A phenylalanine on a surface loop sat at the heart of this site, with the binder's side chains gathered around it and the binder's backbone hydrogen-bonded to its own. It belonged to our target, a histidine phosphatase family protein from Bacillales, and its partner was a minibinder of 81 residues. Nothing was measured in a lab: the structures were computed, and each effect was judged by scoring the predicted interface.

Here was the target: MTTIAFIRHGETDWNIERRAQGCMDIPLNEQGIKQARALAERLRAEKWDAIYASPLSRAFKTAEAIQELTGLDIVPDDRLREISFGETEGTTEAERIERWGEDWIQLELGRETNELADIRWQEVLREIVQNHENQKVLIVTHGALLVRIYKSLLQDKTDKWYGLNNTSLSIFKLQDQNWSCELFNCQKHLEEANTI

And here was the starting design: SELSEEEEDAEMMELISDFGGSQFTPADKAALLKRLRKIREQAKKNGNTPEEREKALSQMRKVLFDASVEKGEKLSDEYYN

This is the structural model for those sequences.
Amino acid sequence: MTTIAFIRHGETDWNIERRAQGCMDIPLNEQGIKQARALAERLRAEKWDAIYASPLSRAFKTAEAIQELTGLDIVPDDRLREISFGETEGTTEAERIERWGEDWIQLELGRETNELADIRWQEVLREIVQNHENQKVLIVTHGALLVRIYKSLLQDKTDKWYGLNNTSLSIFKLQDQNWSCELFNCQKHLEEANTI
Amino acid sequence: SELSEEEEDAEMMELISDFGGSQFTPADKAALLKRLRKIREQAKKNGNTPEEREKALSQMRKVLFDASVEKGEKLSDEYYN
Repeated sequence: MTTIAFIRHGETDWNIERRAQGCMDIPLNEQGIKQARALAERLRAEKWDAIYASPLSRAFKTAEAIQELTGLDIVPDDRLREISFGETEGTTEAERIERWGEDWIQLELGRETNELADIRWQEVLREIVQNHENQKVLIVTHGALLVRIYKSLLQDKTDKWYGLNNTSLSIFKLQDQNWSCELFNCQKHLEEANTI
Repeated sequence: SELSEEEEDAEMMELISDFGGSQFTPADKAALLKRLRKIREQAKKNGNTPEEREKALSQMRKVLFDASVEKGEKLSDEYYN
């Protein structure tokens, strides 16, 4: 049985502004750093065996907060990068509508296809599972990629979007080729702001 | 041993929090708690065996997953909205 904990990176200023980030290397903001530290304090209470992360700084810095408290080395992997949004990177929805119209999402604007994204995350996840039998692995990555992963692991064929929180923690277990979700989009580490 | 009704409710509230609880309003949490209580009551009526308790937990997680996805859909992210 292998346990995978998926993590969306901490907050950036472009999350606040609702700007598409994709492959652009936007750093954590001050709140994102605090979120990553809170997540790391939560995760240090359990034993983990490995950390994999997207090399984009917002994800890698989130993983570094965990490394600081667990001592685990981070394995960066380009296949864990966010989906490329092509020409829409750096834009808000209002800007996309103004520039390309209300039906902008139907245009060929260079977004990485779901098929290409699925190929790369499936490859890296397969390798991780093969290398970590009976282990607990952390994967720090990005929102749009995680939606692809979760839909596949949960066999959700709908077009519904999953609104994932920054530093959200989702735990999946693989046993006998079957995935199960034990925890989904959890932010308990951020809910302890009113400590005595 | 056996949990009090208050301890059972606390466990179910923690489970609600495990599935994106910060997105749920107090009314959402109350409605979800009602649904989880019914699942637990049914497991008890079915003999409360370890198998029935595991089945009930799986059903509770499915209910909470579906609710979290529906709530999160209304909080769309920047790349699909």

That phenylalanine was target F184. Binder D18 and G20 made the backbone bonds to it, while F19 and the third helix's F65, S68 and V69 lay against it. Nearby, the binder's first helix formed salt bridges with target K188, and its tail reached a second patch around target F85 and W161. A script chose the substitutions, applying each trial to the best design so far, which I'll call the template.

Trial 1 combined S22E and G72Y. Binder S22, in a loop, had hydrogen-bonded to target Q187, and G72, in the third helix, had grazed target W161 and G163. The pair ranked worse. The binder could no longer be placed reliably, so we had no new contacts to read, and either the added charge or the added bulk could have been responsible.

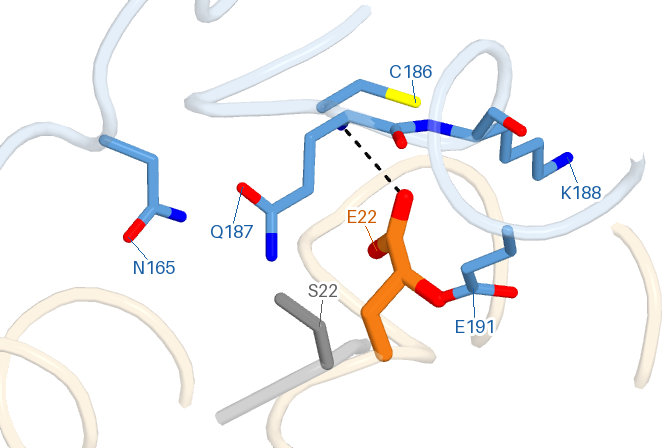
S22E beside target N165, Q187 and E191, with the old side chain gray, the new one orange and target residues blue. Each close-up shows one of several predicted models, with close polar atoms joined by dashes; some don't hold up in repeat predictions, and the text doesn't count them.

Trial 2 made F19I, at a loop position where the binder's ring had rested on target E182, L183 and F184. The modelled interface deteriorated, and the pose became uncertain. Isoleucine kept the hydrophobic character, but its shorter, branched shape probably could not cover that stretch as a flat ring did.

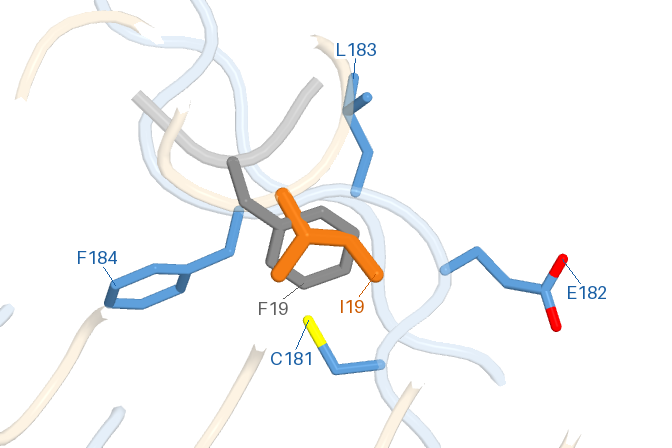
F19I beside target C181, E182, L183 and F184.

In trial 3, E14Q came with F65W. Binder E14 had formed a salt bridge from the first helix to target K188, and F65 had leaned on target L154 and F184. This design was inferior by the score and gave no dependable pose. Removing the charge might have cost the bridge, or the larger ring might have crowded its neighbours; the trial could not separate the two.

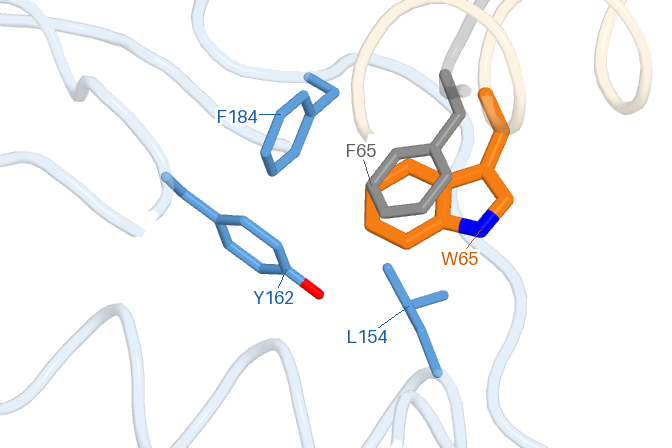
F65W beside target L154, Y162 and F184.

Trial 4 paired F65S with E78D. Binder F65 had those same contacts with target L154 and F184, while E78, in the tail, had hydrogen-bonded to target N15 and touched R18 and R19. The ranking hardly moved, and the template stayed. Serine only brushed target L154, and aspartate lay against target W161. The binder shifted, losing V69's contact with target K160 but gaining hydrogen bonds to target K188 and K160 and a contact with C181. Those gains may have offset the losses.

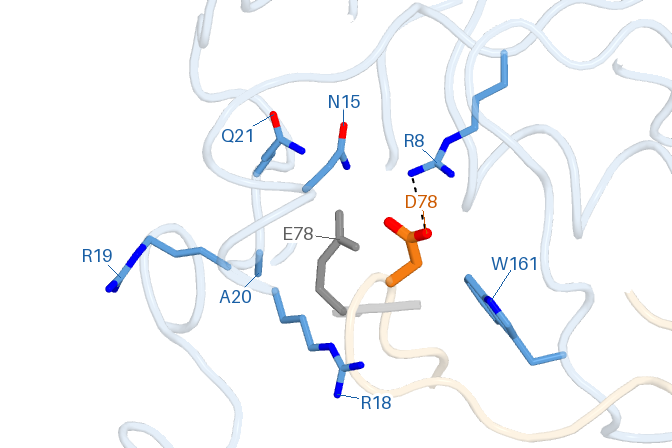
E78D among target N15, R18, R19 and W161.

Trial 5 tried F19V, again replacing the ring that lay along target E182, L183 and F184. It ranked worse, with no trustworthy placement of the binder. Valine and isoleucine both branch close to the backbone, and together they suggested that being hydrophobic was not enough here.

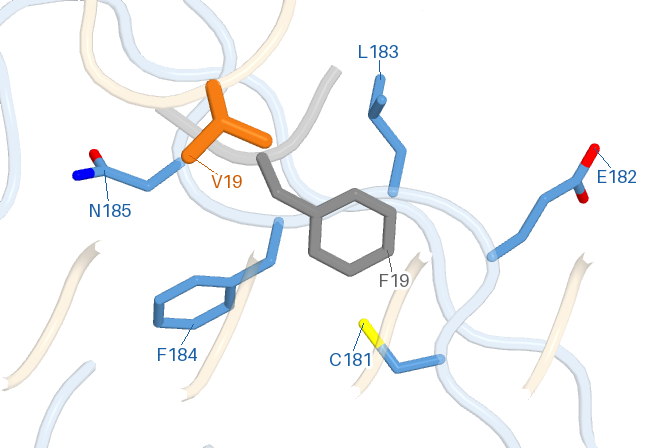
F19V beside target residues C181 through N185.

Trial 6 made Y80L in the tail, where the tyrosine had touched target R111 and W161. By the score it was about level, so the template was kept. The pose was too uncertain to show what leucine did, which left the result unexplained.

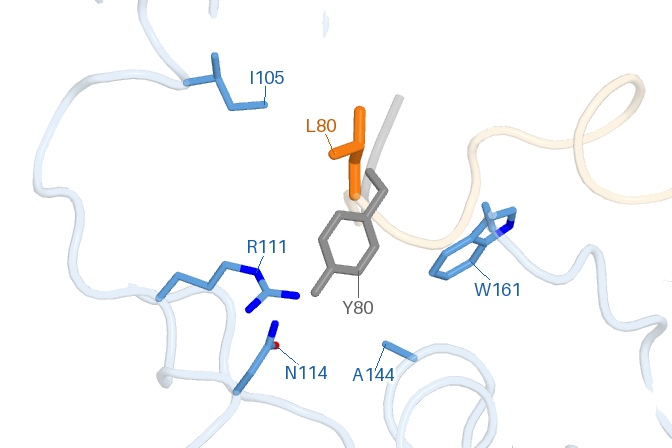
Y80L near target I105, R111 and W161.

Trial 7 made S22Q, replacing the loop serine that had hydrogen-bonded to target Q187. The modelled interface improved greatly, and this became the template. Glutamine hydrogen-bonded to the backbone of target Q187 and to E191, and nestled against both. The pose shifted, and binder F19 picked up target C181. A longer, neutral side chain that could donate hydrogen bonds plausibly suited this spot. The glutamate of trial 1 had similar reach but might have been repelled by target E191, although its companion substitution clouded that comparison.

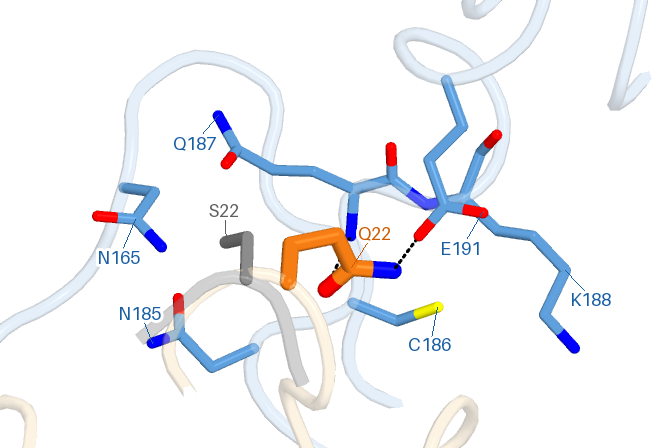
S22Q beside target N185, Q187, K188 and E191.

Trial 8 applied Y80L to this new template, in which the tyrosine lay against target A20 and F85. The design ranked about the same and was not carried forward. Leucine held no lasting contact with the target, which suggested that the ring had contributed little in this pose.

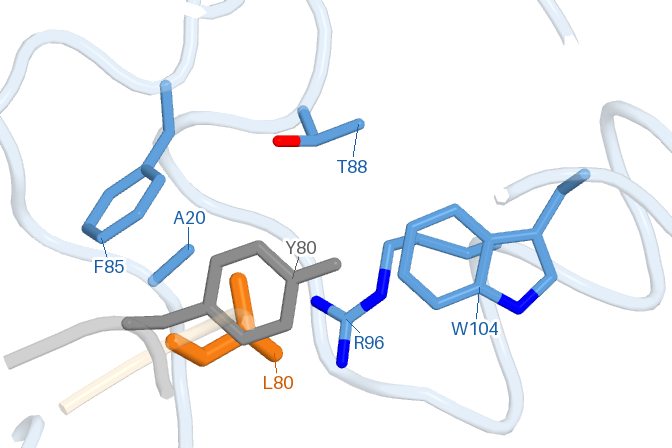
Y80L near target A20, F85 and W104.

Trial 9 made M13R in the first helix, where methionine had no regular partner on the target. The score was essentially unchanged, and so the template stood. Arginine found no partner either, as one might expect at a position outside the interface. Elsewhere, binder D77 met target R18, and binder F19 let go of target C181.

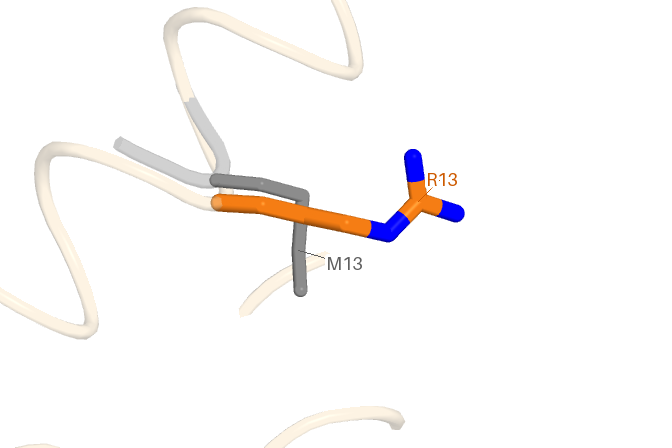
M13R, with no target residue near enough to be drawn.

Trial 10 combined L75E and N81L. Binder L75, at the end of the third helix, had made no consistent target contact, and the terminal N81 had skimmed target R8, A20, F85, G143 and A144. The result was inferior by the score. The new residues made backbone hydrogen bonds, E75 to target R18 and L81 to target N114, but the binder moved, parting its F19 from target C181 and its E73 from target K160. The lost packing may have outweighed the new bonds, though neither substitution could be blamed alone.

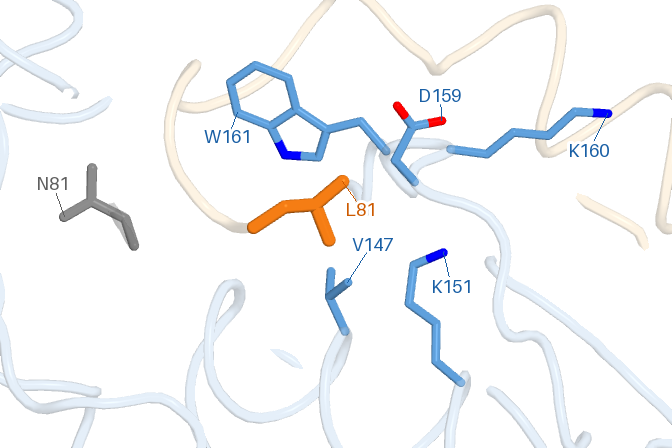
N81L near target K151, K160 and W161, with the old binder laid onto the new pose.

Trial 11 made S68M, in the third helix, where the serine had sat against target F184. The modelled interface deteriorated sharply, and no reliable pose emerged. My reading was that the helix passed close to the target here, leaving too little room for a long methionine.

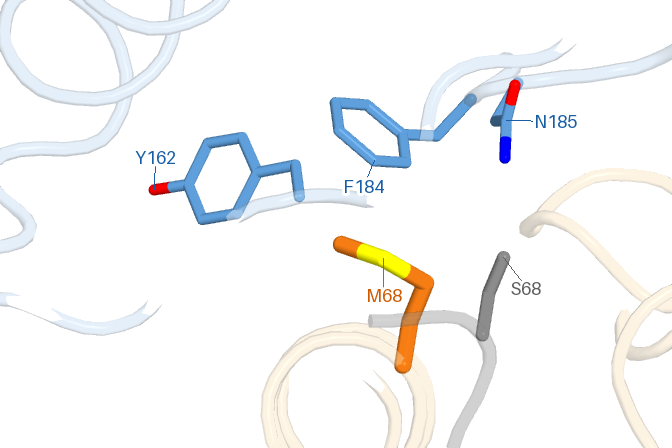
S68M beside target Y162, F184 and N185.

Trial 12 put M13R together with Q23N. Binder M13 had lacked a stable target contact, and Q23, in the loop, had only brushed target N165 and N185. This design ranked better, and both substitutions entered the template. Asparagine hydrogen-bonded to target N165, while arginine merely grazed target I196. Packing was lost between binder Q22 and target E191, and between binder E73 and target K160. Since M13R alone had made no real difference on the same template, the gain probably came from the shorter amide fitting its partner, although a joint effect remained possible.

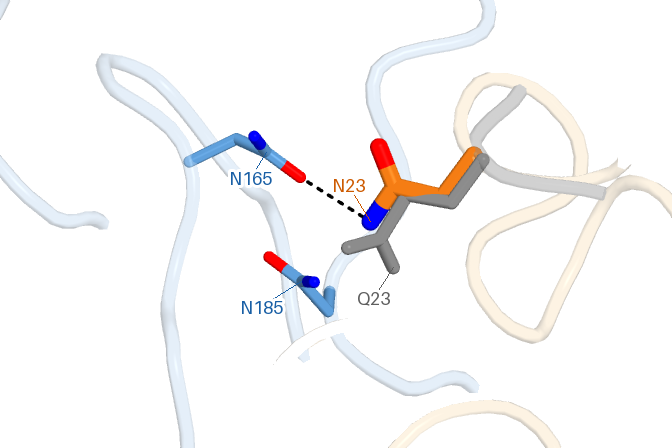
Q23N beside target N165 and N185.

Trial 13 combined F19R and Y79W. Binder F19 had covered target C181 through F184, and Y79, in the tail, had lain among target F85, W104, I105 and R111. The pair ranked far worse, and the binder's position was left unresolved. Losing the ring at position 19 was a plausible cause, given the earlier trials there, but the bulkier tryptophan could also have contributed.

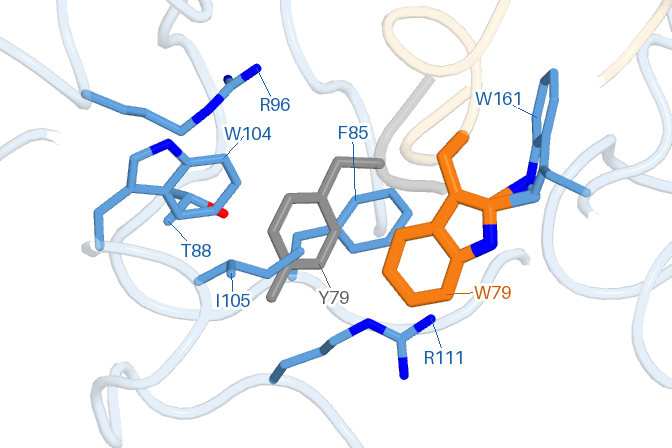
Y79W among target F85, W104, I105 and R111.

Trial 14 made Y79P alone, replacing that same tyrosine against target F85, W104, I105 and R111. It proved superior by the score and became the template. Proline settled on target A20 and F85. Binder S76 gained a backbone hydrogen bond to target R18 and a hydrogen bond to W161, binder S17 bonded to target E191, and binder D77 no longer sat near the like charge of target E93. Proline restricts the backbone, so it may have set the tail in a shape that served its neighbours.

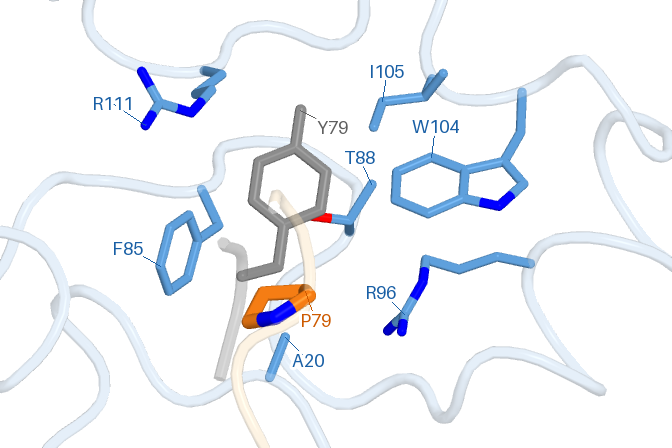
Y79P among target A20, F85, W104 and R111.

Trial 15 made R61D, in the third helix, where arginine had rested against target E182. The design ranked worse. Aspartate kept no hold on the target, and binder F19 lost target L183, although binder E73 gained target W161. A short acidic side chain probably lacked both the reach and the charge to sit beside a glutamate.

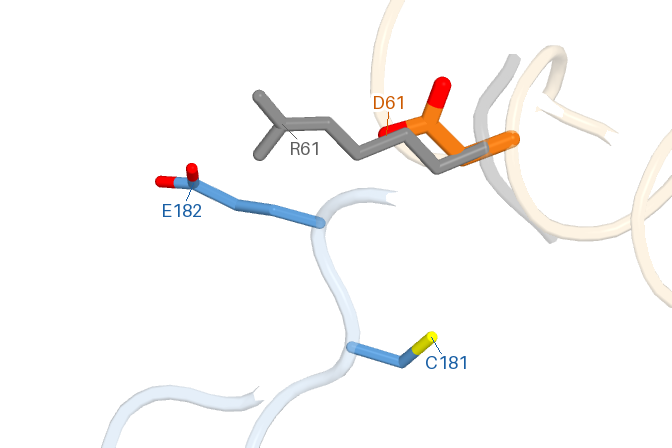
R61D beside target C181 and E182.

Trial 16 made P79R, replacing the proline that had touched target A20 and F85. The modelled interface deteriorated. Arginine lay against target W161, and binder N81 reached target A20. However, binder S76 lost its backbone bond to target R18, and binder D77 lost both a salt bridge to target R8 and a hydrogen bond to target N15. That fitted the idea that proline had organized the surrounding tail.

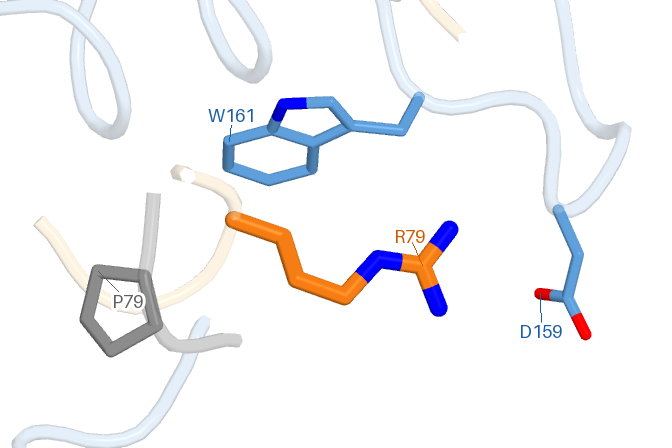
P79R near target D159 and W161, with the old binder laid onto the new pose.

So the best design overall was the one from trial 14, carrying M13R, S22Q, Q23N and Y79P. It ranked far better than the start, and its interface was predicted with confidence.

Its sequence was: SELSEEEEDAEMRELISDFGGQNFTPADKAALLKRLRKIREQAKKNGNTPEEREKALSQMRKVLFDASVEKGEKLSDEPYN

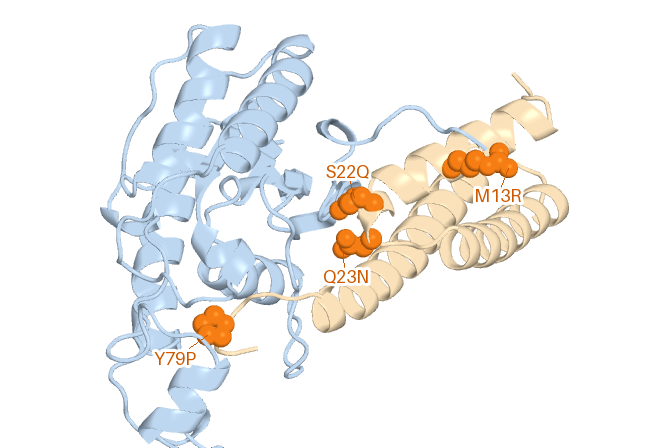
The whole final complex, with the target pale blue, the binder pale orange and the side chains that differ from the start as orange spheres.

What, then, did this target want from a binder? The predictions favored a close fit around target F184: backbone hydrogen bonds from binder D18 and G20, an aromatic ring at 19 and a small side chain at 68. Binder F65 and V69 completed that hydrophobic cluster, although serine at 65 was tolerated in one paired trial. Around it, the favored design kept complementary charges, with binder E14 and D18 facing target K188 and binder R61 beside target E182.

The predicted gains came in the binder's loops: glutamine at 22 reaching the target backbone around Q187, probably asparagine at 23 for target N165, and proline at 79 against target A20 and F85. Beside that proline, the acidic D77 and E78 paired with target R8. Binder positions 13 and 80 seemed tolerant of the substitutions tried.

The predictions argued against branched aliphatic residues at binder position 19, a long side chain at 68, an acid at 61, and trading the proline at 79 for arginine. On the whole, they favored preserving the core around target F184 while refining the hydrogen bonds and the shape of the binder's loops.